# Reshaping a two-helix contact on the DNA polymerase III chi subunit

The binder covers a patch of the target where helix surfaces meet loops. Exposed aromatic residues lie at its centre, with acidic side chains around them and a few polar and basic groups between. The target is the chi subunit of DNA polymerase III from a Calditrichota bacterium, and the binder is an 85-residue minibinder. Both the structures and the effects on binding were computed from models, and no experiment has yet checked them.

Target sequence: MKKPIVLFVELKIASKNKYVCDIAEKLFDNNISVSIFTNELKSANQLNDLLWTWKQDSFIPHSISTAENGSSDPVSISSSIDLIPQTEALILFDPLPLNELEKFKLVFDFAEVYHSEKKQESRQRFKQMRDSEKFDLHFTQLGAILAKKTISLEQVN

Starting design: MLSEKERKLEKRRRYMVLYLKRDLEKLAKVEGISEEEVEKILDKLEKMVYDPEGFRKLKRLAMRDEEIFEEFLELLKEVRRELRR

Predicted starting complex, target first:
Amino acid sequence: MKKPIVLFVELKIASKNKYVCDIAEKLFDNNISVSIFTNELKSANQLNDLLWTWKQDSFIPHSISTAENGSSDPVSISSSIDLIPQTEALILFDPLPLNELEKFKLVFDFAEVYHSEKKQESRQRFKQMRDSEKFDLHFTQLGAILAKKTISLEQVN
Amino acid sequence: MLSEKERKLEKRRRYMVLYLKRDLEKLAKVEGISEEEVEKILDKLEKMVYDPEGFRKLKRLAMRDEEIFEEFLELLKEVRRELRR
Repeated sequence: MKKPIVLFVELKIASKNKYVCDIAEKLFDNNISVSIFTNELKSANQLNDLLWTWKQDSFIPHSISTAENGSSDPVSISSSIDLIPQTEALILFDPLPLNELEKFKLVFDFAEVYHSEKKQESRQRFKQMRDSEKFDLHFTQLGAILAKKTISLEQVN
Repeated sequence: MLSEKERKLEKRRRYMVLYLKRDLEKLAKVEGISEEEVEKILDKLEKMVYDPEGFRKLKRLAMRDEEIFEEFLELLKEVRRELRR
């Protein structure tokens, strides 16, 4: 299996919820299935509600994955590692261990440059992924993602 | 060929109707709504999502099961009146 593509998206302000919604919409429009991971159910519920209200004239099918029902929607939100559906893309609202990322073709993480401690934590995650040599790493901005007409899941052969 | 904007909008309309159909079929089993009545309700929903105000209304109601089920029951009353005419 080819190396997963990992995109670290720059956050200059505390707007991760909105960025996640924008990225999920872009992936949905490109017919890419999406899992979003949060470390707390409260965050998952807030994001679930935001995806309903974030754009008045849009609709992105989504649900929270639970032990009783795994989400089959194009966008799923999970707050437990065991409940993350095997989708094509993963959005890390909160970090996961590197071995969990290897299961996905495309991964989004964030570089939270607005906050010194979070910025340092994101730098450490980037370094760990780079040093593992298991990922195709990129640093980018939301605007660059949204400007693309298509999203690639694989490196060109 | 449809523009990228038109294609995205059509996708959202199609998915909204499919999403609502799942909930309508659940309600139909509990409330004894016939297949013909379900089809007529779906026809109304398809027309509503093509109107921007209708789309926004249905999306808001779909956030909560109680609200969208109330809308389905109101549509059912309309369908039953139309079928008896």

On the target, E25, F28, D29, D49, W52 and T53 lie in helices, while N31, K55 to F59, P61, D73 and neighbouring residues lie in loops. The binder reached them with helix 1 and helix 3. Some numbers occur on both chains, so the binder's R56 and the target's Q56 are different residues. Each variant below was compared with the baseline, meaning the best design up to that point.

## Arginines beside the acidic residues

The first variant carried two substitutions, R22G in helix 1 and R56I in helix 3. Its predicted interface score against the target was likely far worse than the baseline's, so the baseline stayed. R22 had formed a salt bridge with the target's D73, and R56 had paired with D57 while resting against Q56. Neither replacement was placed reliably by the model. Both are uncharged, so lost charge pairing is a reasonable inference, but the two effects cannot be separated.

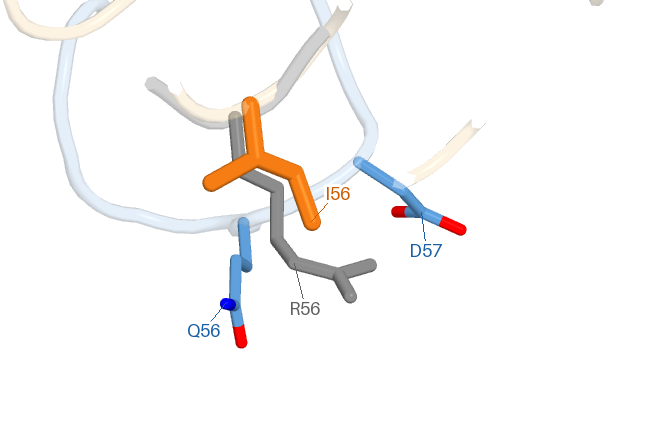
R56I, with the old side chain in gray, the new one in orange and the target's Q56 and D57 in blue. Each close-up shows one of several predicted models, with close polar atoms joined by dashes; the text goes by what most predictions agree on, which may be fewer bonds.

The next variant was R12Y, in the middle of the helix 1 contact. Modelled in complex with the target, it was seemingly a weaker binder than the baseline, which was kept. R12 had made salt bridges with E25 and D29, a hydrogen bond to S58, and contacts with F28 and F59. Y12 kept a hydrogen bond to E25 and touched F28, D57, S58 and F59. Tyrosine is neutral, so the lost salt bridges may have cost more than the added aromatic contact returned. Elsewhere, the binder's F55 lost F59 and its M63 lost T53.

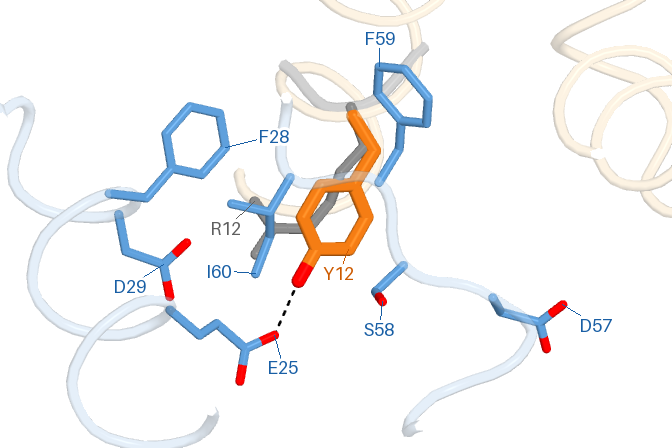
R12Y beside the target's E25, F28, D29, D57, S58, F59 and I60.

R12L put an aliphatic side chain at the same position. If tested, it would be expected to come out well behind the baseline, which again stood. Of all the contacts R12 had made, L12 retained only the one with F28, and the binder's R56 also lost its salt bridge with D57. Leucine can neither pair with acids nor hydrogen-bond through its side chain, which probably explains much of the drop.

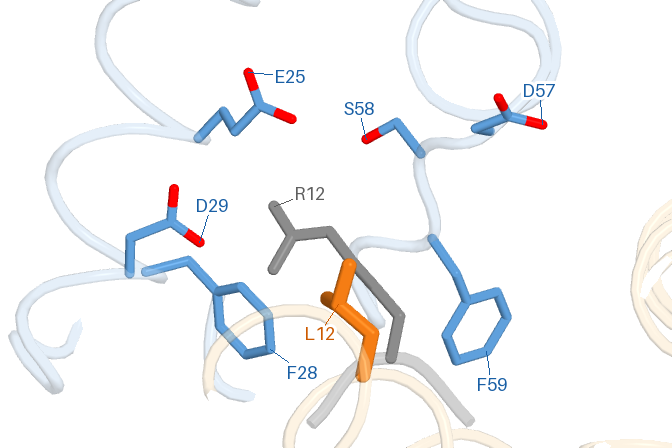
R12L beside the target's E25, F28, D29, D57, S58 and F59.

R56Q tested helix 3 on its own, replacing the arginine that faced D57 and Q56. Predicted binding to the target was greatly reduced, tentatively, and the baseline did not change. The model gave Q56 of the binder no dependable position, so its contacts cannot be compared. Glutamine is polar but uncharged, and the likely loss is the salt bridge with D57.

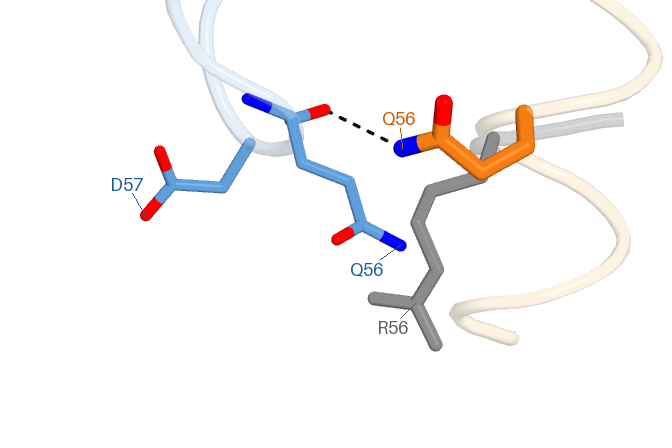
R56Q beside the target's Q56 and D57.

## Helix 1 over F59 and helix 3 along the loop

The next variant joined K11D in helix 1 to K59R in helix 3. What the pair produced, according to the prediction, was much weaker binding to the target, and it was not carried forward. K11 had hydrogen-bonded to the backbone of F28 and to N31; K59 had hydrogen-bonded to the backbone of W52, K55 and S58. Neither new side chain had a trustworthy placement. K11D reverses a charge near acidic D29, a plausible source of repulsion, but the contribution of K59R remains unknown.

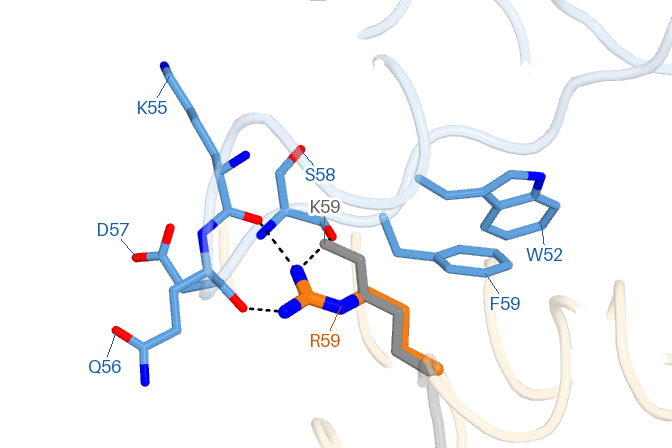
K59R beside the target's W52, K55, Q56, D57, S58 and F59.

M16L, in helix 1 over F59, was then combined with P52Q at the edge of helix 3. The predicted interface score against the target was likely better than the baseline's, and this variant became the new baseline. L16 kept the contact with F59. P52 had made no steady contact, whereas Q52 just reached D57, and the binder's F55 also gained D57. A polar side chain suits that acidic neighbour, but the gain cannot be assigned to either substitution.

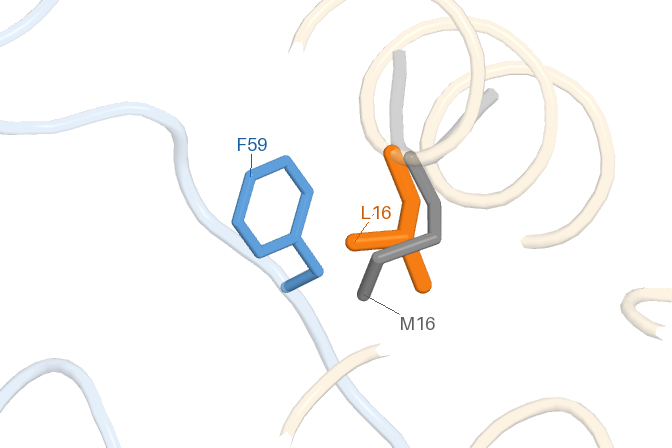
M16L beside the target's F59.

On this baseline, R12Y returned together with L16Q. Modelled against the target, the double variant was seemingly a much weaker binder, and the baseline held. Y12 exchanged the salt bridges with E25 and D29 for a hydrogen bond to E25 and contacts with F28, S58 and F59. Q16 still touched F59, so the contact list alone does not explain the size of the loss. A polar amide may simply suit an aromatic ring less well than leucine does, though this variant could not show which change mattered.

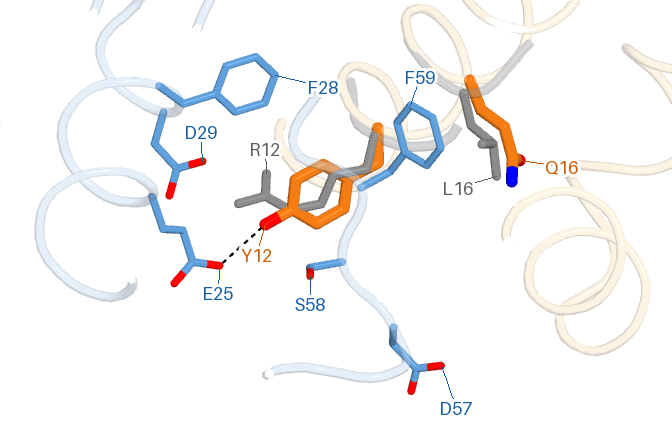
R12Y and L16Q beside the target's E25, F28, D29, D57, S58 and F59.

Q52E changed only the helix 3 residue near D57. If tested, it would be expected to fall behind the baseline, which was retained. The light contact between Q52 and D57 disappeared, and E52 made no steady contact of its own. Two negative charges placed close together would tend to repel, which fits the result.

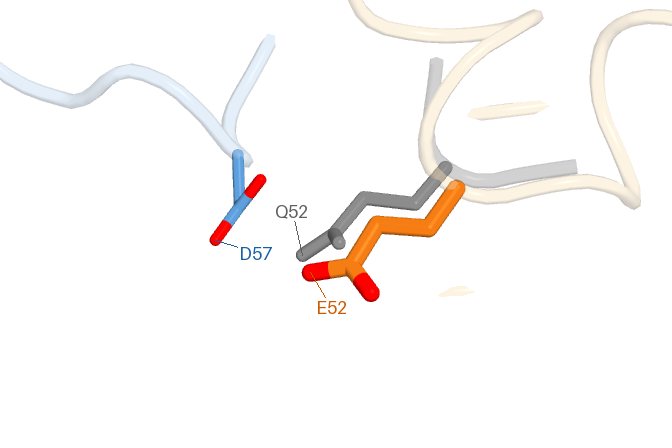
Q52E beside the target's D57.

K59M replaced the helix 3 lysine that hydrogen-bonded to the backbone of W52, K55, Q56 and S58. Predicted binding to the target was reduced, tentatively, and the baseline remained. M59 touched W52, S58 and F59, so it gained nonpolar contact but lost every one of those hydrogen bonds. Methionine has no amine to replace them, and that loss probably outweighed the gain.

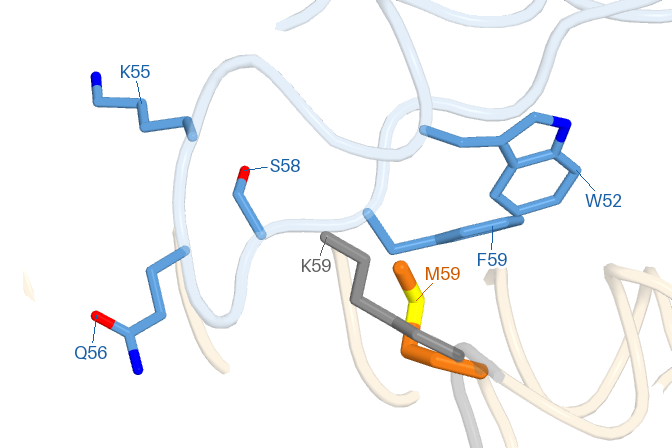
K59M beside the target's W52, K55, Q56, S58 and F59.

## The aromatic positions facing F28, W52 and F59

R12Y was next modelled alone on the baseline with L16 and Q52. What it produced, where the target is concerned, was predicted to be tighter binding, and it was carried forward. Y12 hydrogen-bonded to both E25 and D29 and lay against F28, S58 and F59, while the binder's M63 gained D49 and T53. Tyrosine could plausibly serve the acids and the aromatics together. The same substitution had looked unfavourable on the starting design, so its value seems to depend on its surroundings. The earlier double variant differed from this one only by L16Q, which points to Q16 as the damaging change there.

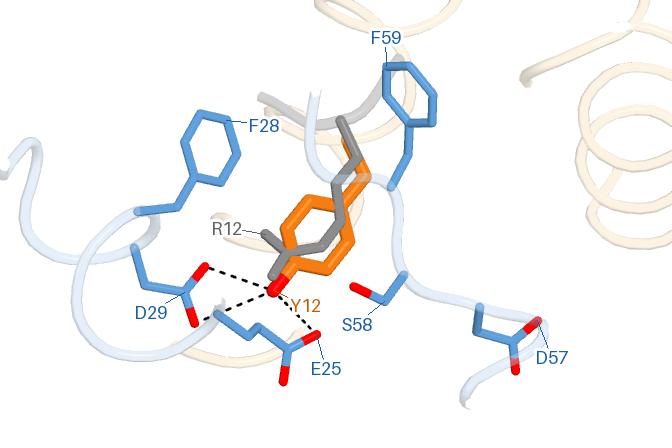
R12Y beside the target's E25, F28, D29, D57, S58 and F59.

Y19H, in helix 1, came with D65P in helix 4. The predicted interface score against the target was likely better than the baseline's, and the pair was adopted. H19 touched W52 and F59 just as Y19 had, consistent with one aromatic ring replacing another. Residue 65 made no steady contact before or after. The contacts therefore do not explain the gain or show which substitution supplied it.

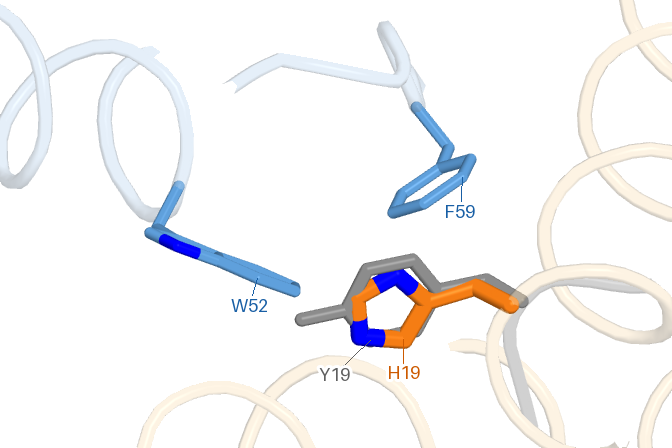
Y19H beside the target's W52 and F59.

F55W and A62S, both in helix 3, formed the next variant. Modelled in complex with the target, it was seemingly a much weaker binder, and the baseline was kept. F55 had touched D57, S58 and F59; W55 kept only F59 and added a hydrogen bond to the backbone of Q56. S62 still met W52, as A62 had. Nearby, Q52 and R56 of the binder both lost their contacts with D57. Tryptophan's extra bulk may have disturbed this region, but a contribution from A62S cannot be excluded.

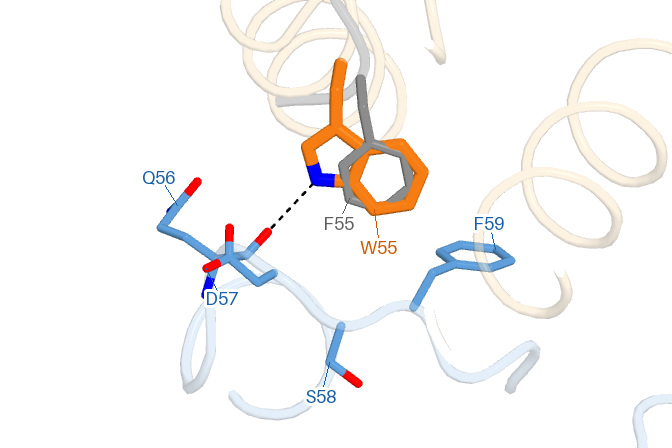
F55W beside the target's Q56, D57, S58 and F59.

Y15L in helix 1 was paired with Q52M in helix 3. If tested, the variant would be expected to come out behind the baseline, so it was set aside. L15 touched the same F28, F59 and P61 as Y15. M52 still met D57 but lost the hydrogen bond that Q52 had made, as a nonpolar side chain would. K11 also lost its hydrogen bonds to N31 and the F28 backbone. The two substitutions were not separated.

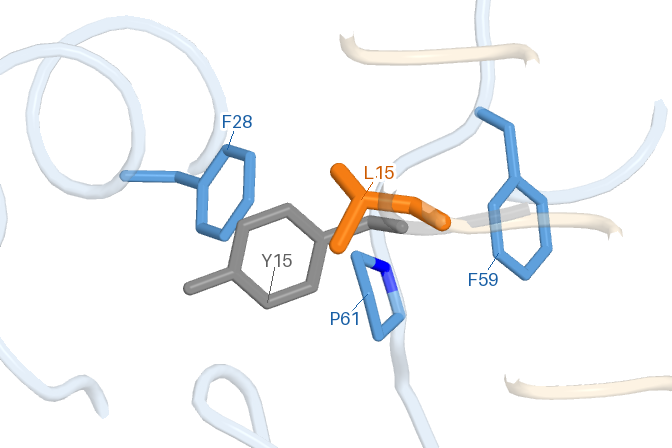
Y15L beside the target's F28, F59 and P61.

## The small and nonpolar contacts at the centre

L16H altered the helix 1 residue resting on F59. Predicted binding to the target was greatly reduced, tentatively, leaving the baseline in place. H16 had no reliable modelled position. Histidine is more polar than leucine, which may suit this spot poorly, in line with the result for Q16.

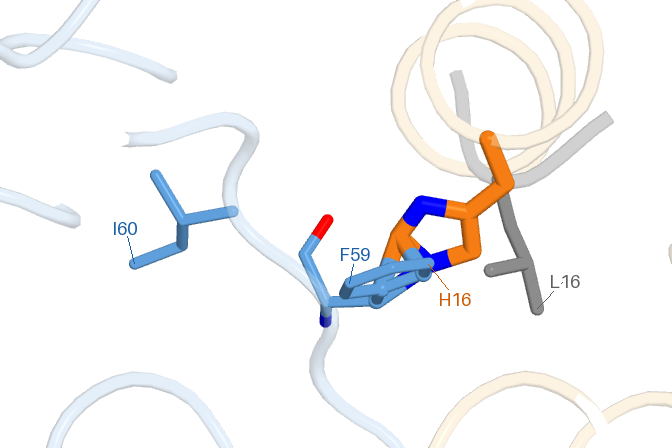
L16H beside the target's F59 and I60.

A62D altered the small helix 3 residue against W52. What it produced, where the target is concerned, was predicted to be much weaker binding, and the baseline stood. D62 could not be placed with confidence. Aspartate is larger than alanine and charged, a probable mismatch for a close contact with an aromatic residue.

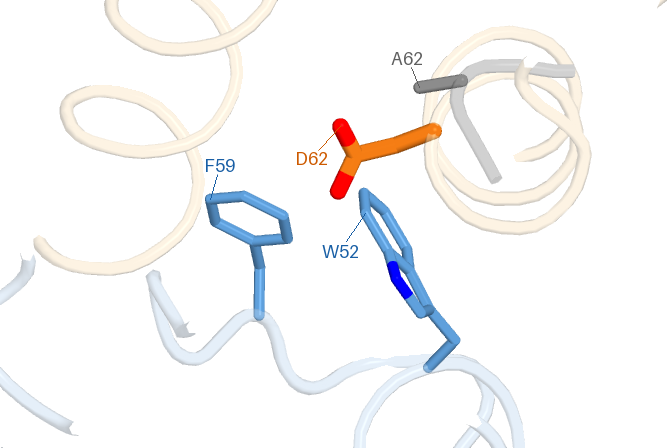
A62D beside the target's W52 and F59, with the variant laid onto the earlier design's pose.

## What this surface asks of a binder

The final design carried M16L, P52Q, R12Y, Y19H and D65P, and was predicted to bind far better than the starting design.

Final design: MLSEKERKLEKYRRYLVLHLKRDLEKLAKVEGISEEEVEKILDKLEKMVYDQEGFRKLKRLAMRPEEIFEEFLELLKEVRRELRR

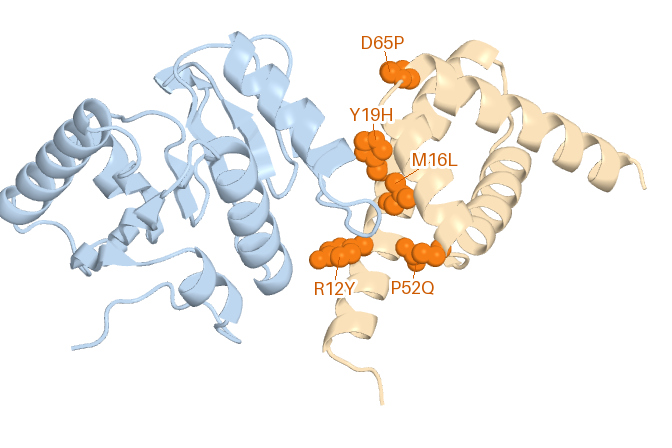
The whole final complex, with the target in pale blue, the binder in pale orange and the side chains that differ from the start shown as orange spheres.

The predictions favor a nonpolar side chain at position 16, where leucine met F59 and both glutamine and histidine appeared costly. At position 12 they favor a side chain able to engage E25 and D29: tyrosine once L16 and Q52 were present, arginine before that, and leucine in neither role. Position 56 should keep its arginine opposite D57, since glutamine alone was predicted to be much worse.

At position 59, lysine's hydrogen bonds to the loop backbone appeared worth more than methionine's added contact; arginine there remains unresolved. Near D57, position 52 favors neutral, polar glutamine over glutamate, while methionine was seen only alongside Y15L. Position 62 should stay small and uncharged against W52, with alanine the safest choice.

Other lessons are less certain. Histidine at 19 is compatible with W52 and F59, but its benefit is tied to D65P. Keeping R22, K11, Y15 and F55 is prudent, although their replacements were modelled only in pairs. Overall, the predictions favor nonpolar or aromatic contact over F59 and W52, surrounded by side chains that can pair or hydrogen-bond with the acids and the loop backbone. They advise against adding negative charge near D57 or W52, and against polar groups at position 16.